The target was a ricin B lectin domain-containing protein from Streptosporangiales, possibly represented by a single domain, and the binder was a 119-residue nanobody (VHH).

Target sequence: MRTSSKTTAVVVTALTVLSLSPAASSQAVASSAGPGRAHVNGATGMCLAVGGGEVKAGKPVIQWPCIGSKAQRWIHRSDRRLVNVKTGLCLAIGRGEKKQGKVAIQWPCTDGGLAQEWVYDGMQRLRNRATGMCLAIGSGEKLKGKKAIQWPCKITSEQAWFRR

Starting nanobody sequence: QVQLQESGGGLVQAGGSLRLSCAASGSISIFGLMGWYRQAPGKLRELVAAISSRDGTDYADSVKGRFTISRDNAKNTVYLQMNSLKAEDTAVYYCNAIRPRWGNVLKYWGQGTQVTVSS

A model of the two together, with the target as the first chain:
Amino acid sequence: MRTSSKTTAVVVTALTVLSLSPAASSQAVASSAGPGRAHVNGATGMCLAVGGGEVKAGKPVIQWPCIGSKAQRWIHRSDRRLVNVKTGLCLAIGRGEKKQGKVAIQWPCTDGGLAQEWVYDGMQRLRNRATGMCLAIGSGEKLKGKKAIQWPCKITSEQAWFRR
Amino acid sequence: QVQLQESGGGLVQAGGSLRLSCAASGSISIFGLMGWYRQAPGKLRELVAAISSRDGTDYADSVKGRFTISRDNAKNTVYLQMNSLKAEDTAVYYCNAIRPRWGNVLKYWGQGTQVTVSS
Repeated sequence: MRTSSKTTAVVVTALTVLSLSPAASSQAVASSAGPGRAHVNGATGMCLAVGGGEVKAGKPVIQWPCIGSKAQRWIHRSDRRLVNVKTGLCLAIGRGEKKQGKVAIQWPCTDGGLAQEWVYDGMQRLRNRATGMCLAIGSGEKLKGKKAIQWPCKITSEQAWFRR
Repeated sequence: QVQLQESGGGLVQAGGSLRLSCAASGSISIFGLMGWYRQAPGKLRELVAAISSRDGTDYADSVKGRFTISRDNAKNTVYLQMNSLKAEDTAVYYCNAIRPRWGNVLKYWGQGTQVTVSS
């Protein structure tokens, strides 16, 4: 039996969070008070976002360092639509296409149709009801601006999204 | 800082069973996801079983139906029950925990426990 207890804590960017991230201080306070929730990727620690908060149909949804902006907050409505607080557009898989690796986009929210319906499962994965696939950051790559995609649901932390 | 310690590994005959334990030095309720990875010599480390803070579980296809992950919050311990063991299950098994934070993710690893399945 090993007598030493060892834990490897992966210190990613947490040690530098106070030096470069206004989001850590302002978002810890402001985000807890504002509408909608951040969705933090389990592999990368980044937030699901619309870059620049741009109101543009078809714009890819990305991961970005969590900064507390409305572009990183989403309302998960009772009709299962996930609506960006800044843009008012819905997370979607275009045309509900069952293509592995298809980029998730924002799109005007529709009445009906499953391509904009997202359900959290027990493993914290966001499943698209049109395609049955899970929202993912490919390979769990910690690259800001990386596009979120759909992928067959797997046991991986890159498909886990934690509401904050 | 929470520490993770695996136990329960060892040598077992094919078809046999082992139960691995991962004891945490603090509350496991802070983790969004806990799980077991394994790494055989010359192979990449792979996630074989995971349990969420909401008790959702999932498994790699290679172990589904044979392995069961569970947890006991009162004992701050996660278990892996391994049944119908095969030679290909031989590996070092690592406990892992993920604590999501605002703006980052903290990942914790145990030191590993060897499982050897003899034919």

The site consisted largely of loops and adjoining strands. At the start, the nanobody's CDR2 and framework Leu47 covered a patch formed by target Gly122, Met123, Arg125 and Ile155, while CDR3 reached target Gly42, Ala43, Gly45, Cys66, Phe162 and Arg164, among others. Residues are numbered sequentially along each chain, not by an antibody scheme. All structures and binding effects described here were computed, not measured.

## Variant 1: G56V

Gly56 in CDR2 lay in faint contact with target Gly122 and Met123. With the G56V change, the binder was predicted to bind less strongly, and the starting design remained the baseline. Valine pressed more closely against both residues, but the binder shifted. Its Ile98 gained contact with target Phe162, while its Ser52 and Trp102 lost packing against target Met123 and Cys66, respectively. A branched side chain may have fitted here only by displacing the binder.

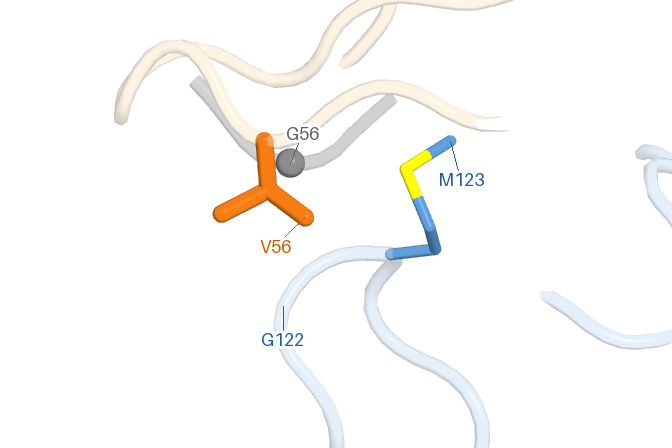
G56V is shown beside target Gly122 and Met123, with the old residue in gray, the new side chain in orange and target residues in blue. Only one of the repeated predictions is pictured each time, with dashes for its possible hydrogen bonds; the text goes by what most predictions agree on, which may be fewer bonds.

## Variant 2: N104G

Asn104 in CDR3 grazed target Val40 and Gly45. The computed result of N104G was an improvement in binding, and this variant became the baseline. Glycine made the same marginal contacts, but the pose moved, bringing binder Ile98 onto target Phe162 and taking binder Trp102 off target Cys66. The benefit probably came from backbone freedom or reduced bulk, which could have let the loop settle differently.

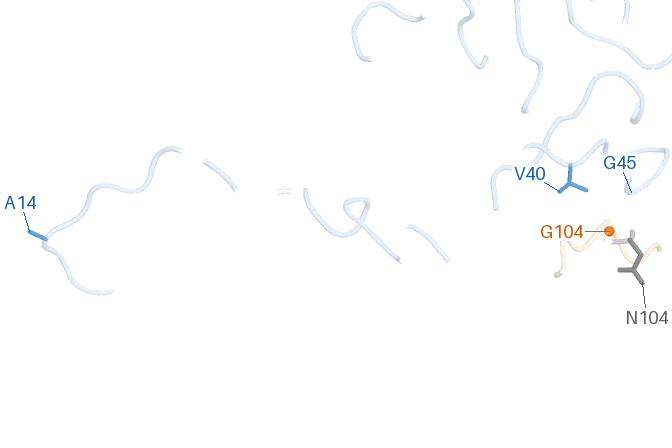
N104G is shown with target Ala14, Val40 and Gly45.

## Variant 3: T57L/V105Q

Thr57 in CDR2 brushed target Met123, and Val105 in CDR3 rested against target Gly42 and Gly45. When T57L/V105Q was assessed, its predicted binding was far weaker than that of the baseline, and neither change was kept. The variant could not be placed reliably on the target, so its contacts were unknown. A longer, polar glutamine may have fitted poorly against the target glycines, but its effect could not be separated from that of T57L.

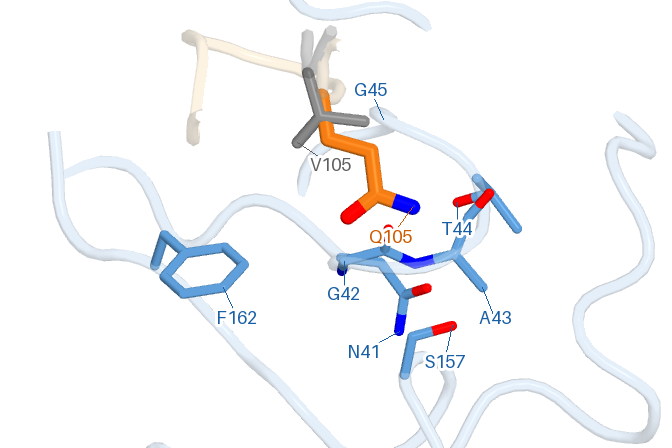
V105Q is shown with the variant laid onto the earlier pose, near target residues including Gly42, Ala43, Gly45 and Phe162.

## Variant 4: G104S

The baseline's Gly104 only skimmed target Val40 and Gly45. G104S amounted to a predicted downgrade in binding, so glycine stayed. Serine touched the same residues just as lightly, while binder Trp102 regained target Cys66 and binder Ile98 lost target Phe162. This reversed the exchange seen with N104G, suggesting that even a small side chain disfavored the loop arrangement open to glycine.

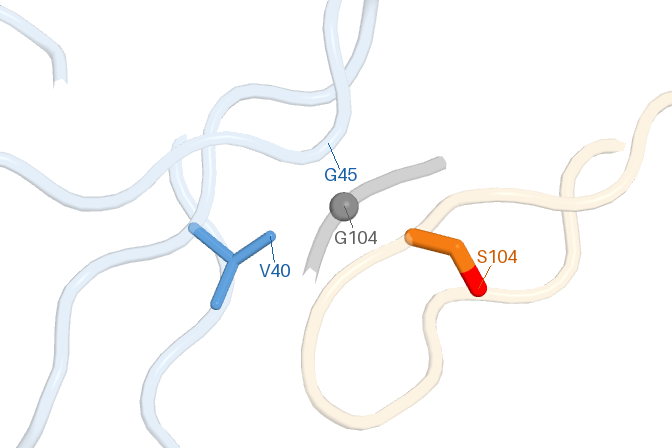
G104S is shown with target Val40 and Gly45.

## Variant 5: G104R

Binder Gly104, at the edge of target Val40 and Gly45, was next replaced by arginine. Changed in this way, the binder was expected to bind less strongly, and the baseline stood. Arg104 made only glancing contact with target Gly45. Binder Trp102 again recovered target Cys66, but binder Ile98 and Lys107 lost their packing against target Phe162 and Ala43, respectively. The long, charged side chain apparently disturbed CDR3 without finding a partner of its own.

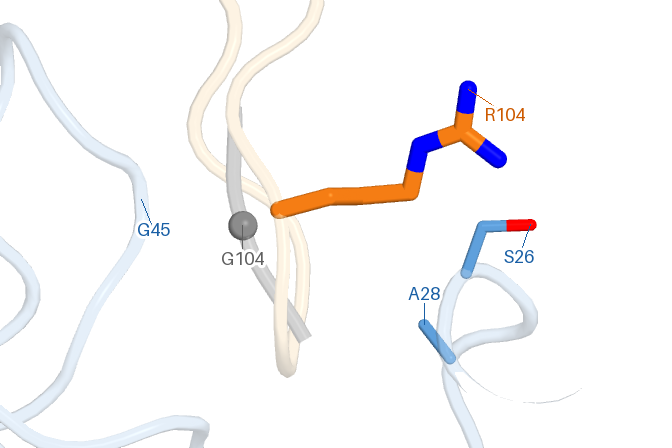
G104R is shown with target Ser26, Ala28 and Gly45, the old binder being laid onto the new pose.

## Variant 6: Y59V/W102E

Tyr59 in CDR2 lightly touched target Ile155, and Trp102 in CDR3 lay against target Arg164. Taking on Y59V/W102E improved the modelled binding, and both changes entered the baseline. Val59 and Glu102 made only faint contact with those same partners. The gains appeared in CDR1, where the Gly32 backbone formed a hydrogen bond to target Gln124 and Leu33 met target Ser157 and Phe162. Removing aromatic bulk may have let CDR1 seat more closely, although neither change was tested alone. Glu102 formed no salt bridge with target Arg164 despite their opposite charges.

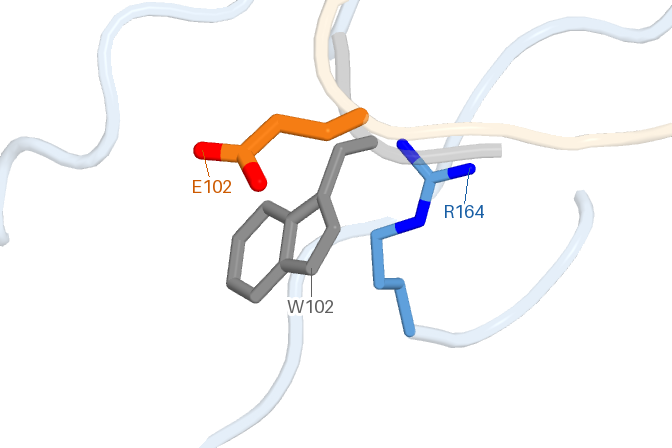
W102E is shown with target Arg164.

## Variant 7: L33W

Leu33 in CDR1 sat against target Ser157 and Phe162. On assessment, the L33W variant was predicted to bind more strongly than the baseline and replaced it. Tryptophan kept both contacts, extended to target Met123, Thr156 and Ala160, and formed a hydrogen bond to the Met123 backbone. Its indole, which combines a broad nonpolar face with an NH donor, seemed well suited to a surface that leucine had only partly covered.

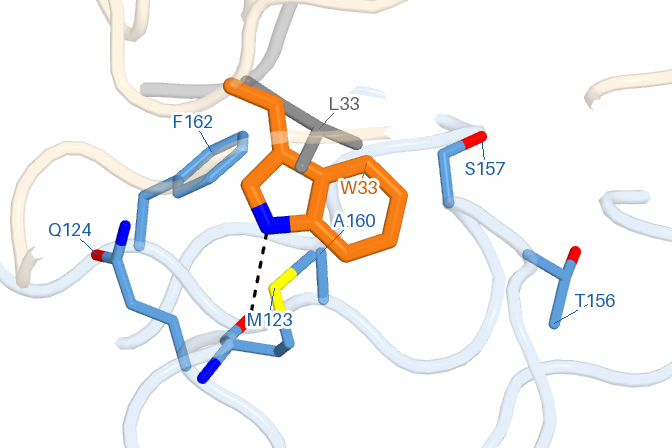
L33W is shown among target Met123, Gln124, Thr156, Ser157, Ala160 and Phe162.

## Variant 8: R54M

Arg54 in CDR2 leaned on target Gln124. R54M was essentially neutral for computed binding and was not carried forward. Methionine made the same contact, suggesting that a flexible, largely nonpolar chain was sufficient here and that the positive charge contributed little.

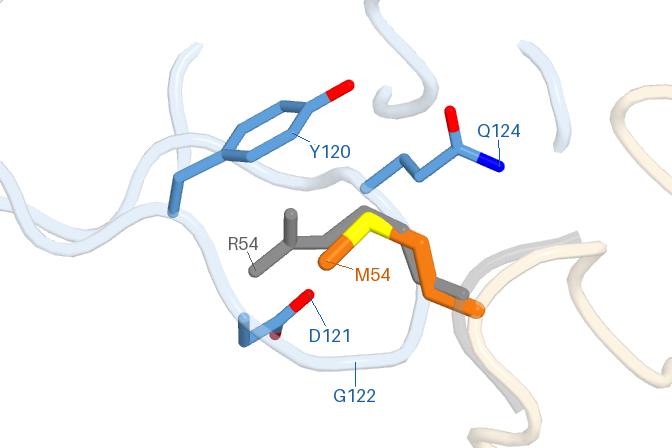
R54M is shown with target Tyr120, Asp121, Gly122 and Gln124.

## Variant 9: I98D

Ile98 in CDR3 made nonpolar contact with target Phe162. With I98D, the binder was predicted to hold the target less strongly, so isoleucine was retained. Aspartate still lay against Phe162, and the hydrogen bond from binder Lys107 moved from the backbone of target Ala43 to that of Gly42. The carboxylate was probably a poor match for the aromatic ring, since it would shed water without gaining a compensating charge.

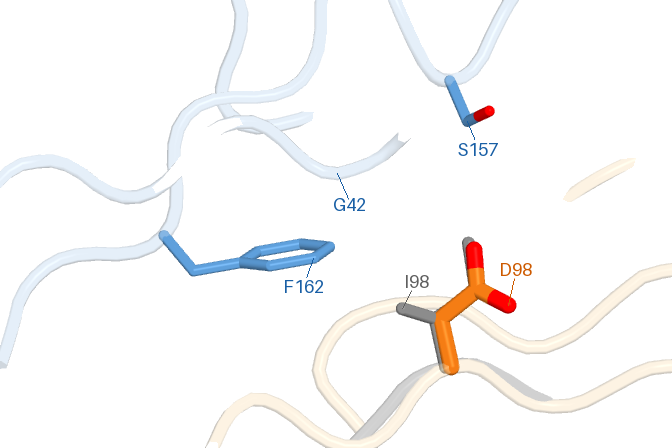
I98D is shown with target Gly42, Ser157 and Phe162.

## Variant 10: G104R/K107D

In CDR3, Gly104 grazed target Val40 and Gly45, while Lys107 lay along target Ala43 and donated a hydrogen bond to its backbone. The modelled result of G104R/K107D was a large loss of binding, and the pair was discarded. Arg104 scarcely reached target Gly45, and Asp107 had no stable partner. Binder Ile98 gained target Gly42, but binder Gly32 and Ser52 lost their hydrogen bonds to target Gln124. Aspartate cannot replace lysine as a donor to a backbone carbonyl, which plausibly added to the cost. However, G104R had been unfavorable alone on an earlier baseline, and K107D was never isolated.

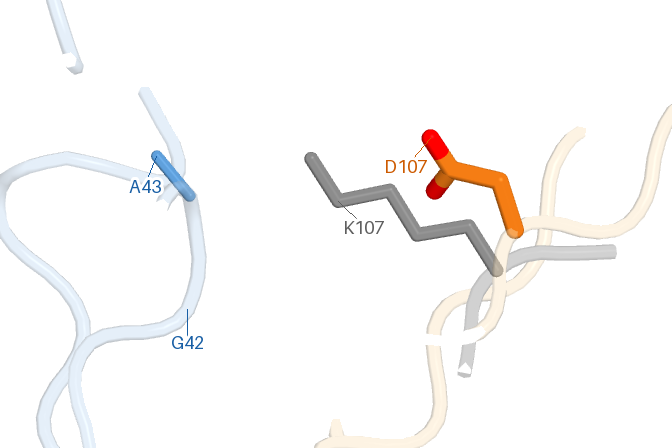
K107D is shown with target Gly42 and Ala43.

## Variant 11: P100A

Pro100 in CDR3 rested on target Phe162. The P100A variant was computed to bind about as strongly as the baseline, which was left unchanged. Alanine preserved the contact, so a small nonpolar residue appeared adequate without the backbone restraint of proline.

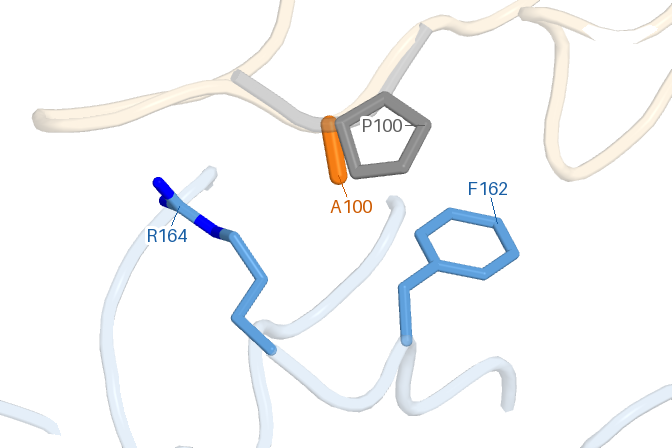
P100A is shown with target Phe162 and Arg164, the old binder being laid onto the new pose.

## Variant 12: S52V

Ser52 in CDR2 formed hydrogen bonds to target Gln124 and the backbone of target Gly122, and contacted Met123 between them. S52V was a major downgrade in predicted binding, and serine was kept. Valine lay against target Met123 and Gln124 but made neither bond. As the pose shifted, binder Gly32 lost its bond to Gln124, and binder Trp33 lost both its bond and its packing with Met123 while gaining target Ile155. The small serine hydroxyl probably anchored this target loop in a way that also positioned CDR1.

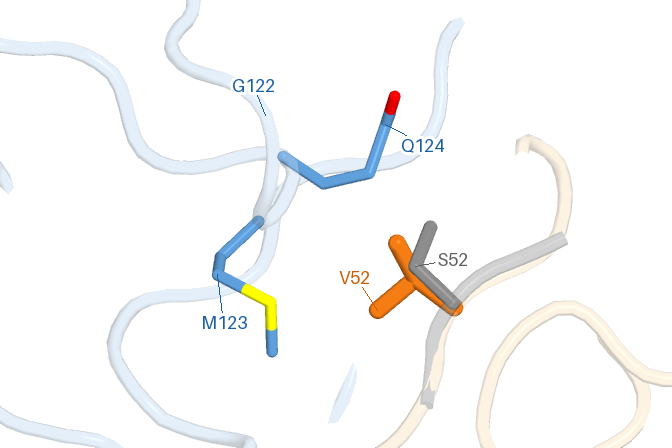
S52V is shown with target Gly122, Met123 and Gln124, the old binder being laid onto the new pose.

## Variant 13: R101Q/G103M

In CDR3, Arg101 made slight contact with target Arg164, as did Gly103 with target Gly45 and Cys66. Changed by R101Q/G103M, the binder was expected to bind less strongly, and the baseline held. The Gln101 backbone formed a hydrogen bond to target Arg164, Met103 met target Cys66 and Ile67, and binder Leu47 and Pro100 also gained contacts. In CDR2, however, Ser52 lost its bond to target Gln124, and Gly56 lost a backbone bond to target Gly122. These losses may have outweighed the gains, though neither change could be singled out.

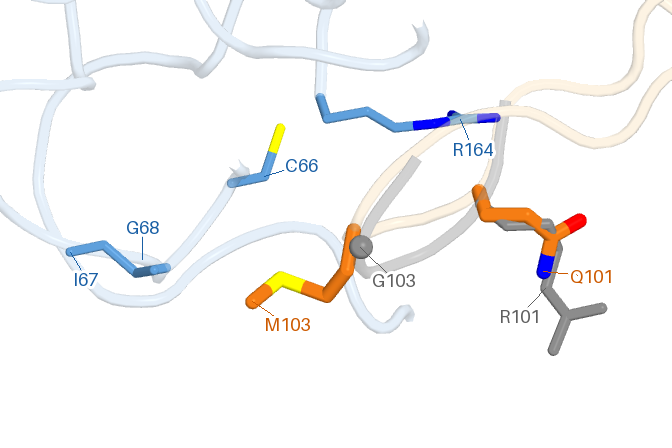
R101Q/G103M is shown with target Cys66, Ile67, Gly68 and Arg164.

## Variant 14: D55G

Asp55 in CDR2 had no persistent contact with the target. Introducing D55G left predicted binding about the same, and the change was not adopted. Glycine came just within reach of target Gly122, and the rest of the interface was unaltered. The acidic side chain therefore seemed dispensable, despite lying between residues that engaged the target.

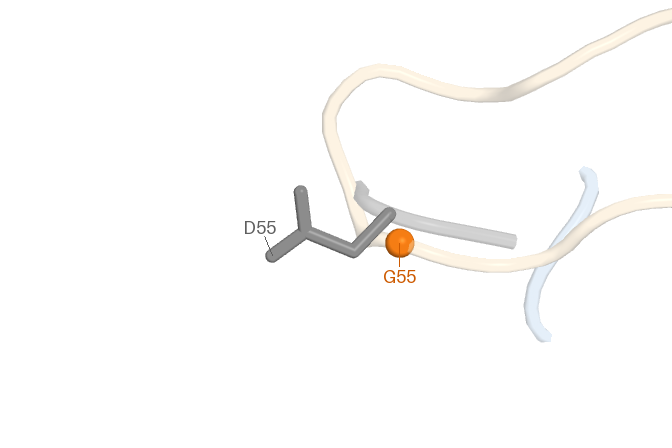
D55G is shown with no target residue close enough to be drawn.

## Variant 15: G32N/W33I

In CDR1, the Gly32 backbone bonded to target Gln124, while Trp33 bonded to the target Met123 backbone and covered the surface extending to target Phe162. Binding of G32N/W33I was computed to be far weaker than that of the baseline, and both changes were dropped. No dependable binding geometry emerged. Isoleucine lacks both the area and the donor of the indole, and asparagine may have constrained the neighboring backbone, so either or both could have been responsible.

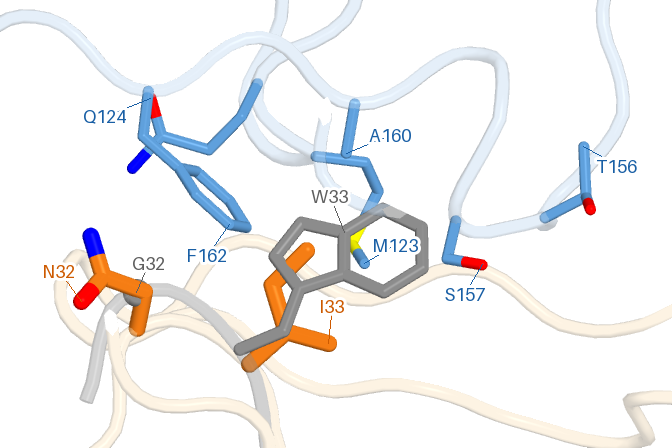
G32N/W33I is shown with target Met123, Gln124, Thr156, Ser157, Ala160 and Phe162.

## Variant 16: E102K

Glu102 in CDR3 lay at the fringe of target Arg164. E102K was a roughly neutral change for modelled binding, and glutamate remained. Lysine made no lasting target contact. Tolerance of this charge reversal argued against attraction to Arg164 as the source of the earlier gain from Y59V/W102E.

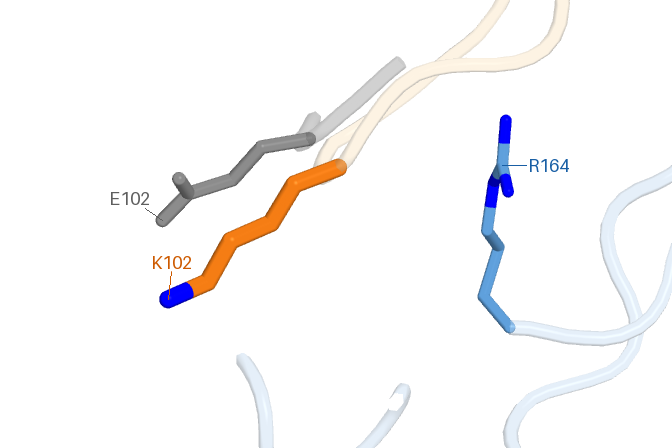
E102K is shown with target Arg164.

## Variant 17: G104Y

Binder Gly104 still made only light contact with target Val40 and Gly45. With G104Y, the binder was predicted to bind less strongly, and glycine was again retained. The tyrosine merely brushed Gly45. Binder Gly103 gained a backbone bond to that residue, and binder Ile98 reached target Gly42. In exchange, binder Val105 left Gly45, and binder Lys107 and Ser52 lost their bonds to target Ala43 and Gln124, respectively. Asparagine, serine, arginine and tyrosine had all fared worse than glycine, which suggested a preference for flexibility or minimal size.

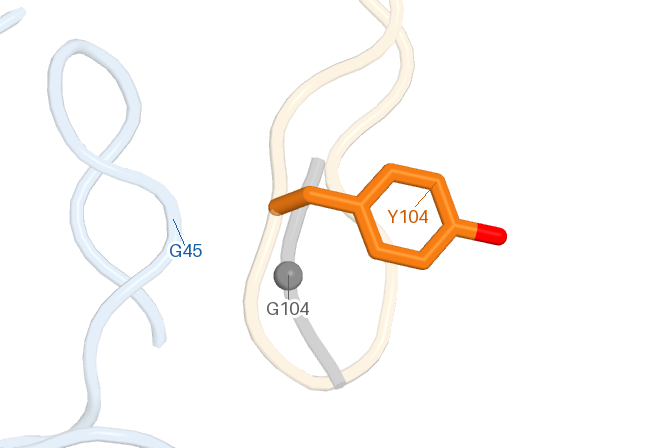
G104Y is shown with target Gly45.

## Variant 18: I98F

Binder Ile98 lay against target Phe162. The expected result of I98F was a loss of binding, and the baseline was kept. Phenylalanine maintained that contact and added target Gly42 and Ser157, but binder Lys107 lost its packing against target Ala43. The larger ring may have crowded this region. Together with I98D, the result pointed to a preference for a nonpolar side chain of moderate size.

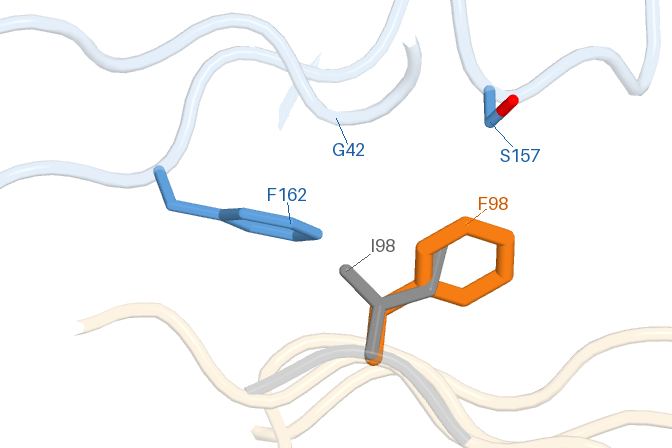
I98F is shown with target Gly42, Ser157 and Phe162.

## Final design and target preferences

The best design was variant 7, which carried L33W/Y59V/W102E/N104G. It was predicted to bind far more strongly than the starting nanobody, and its interface was modelled with confidence.

Final nanobody sequence: QVQLQESGGGLVQAGGSLRLSCAASGSISIFGWMGWYRQAPGKLRELVAAISSRDGTDVADSVKGRFTISRDNAKNTVYLQMNSLKAEDTAVYYCNAIRPREGGVLKYWGQGTQVTVSS

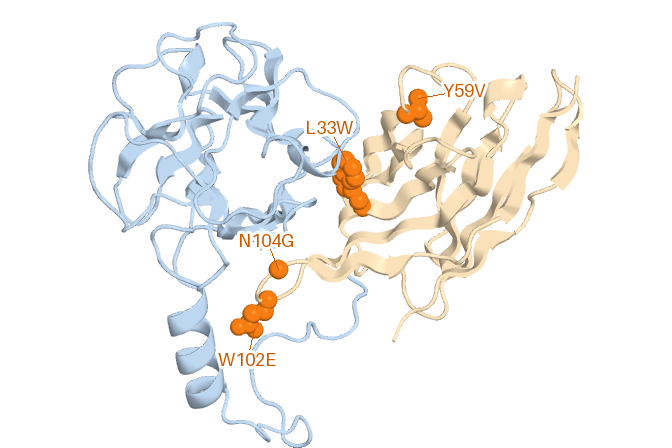
The final complex is shown with the target in pale blue, the binder in pale orange and the side chains that differ from the start as orange spheres.

The predictions favored a binder that held the target's Gly122–Gln124 segment through hydrogen bonds and covered the nonpolar surface beside it. This called for tryptophan at binder position 33 and a small hydroxyl at position 52, supported by bonds from Ser53 and the backbones of Gly32 and Gly56. Binder Asp58 formed a salt bridge with target Arg125, and binder Leu47 and Ala50 contacted target Ile155, although these positions were never varied.

In CDR3, the predictions favored a medium-sized aliphatic residue at position 98 against target Phe162, and glycine at 104. Val105 and Lys107 appeared worth keeping against target Gly45 and Ala43, though each was changed only as part of a pair. Binder positions 54, 55 and 100 tolerated the changes tried, and 102 accepted either charge. The predictions disfavored valine at 52 or 56, aspartate or phenylalanine at 98, and every side chain tried at 104. They also weighed against adding contacts at the expense of the hydrogen bonds to target Gly122, Met123 and Gln124.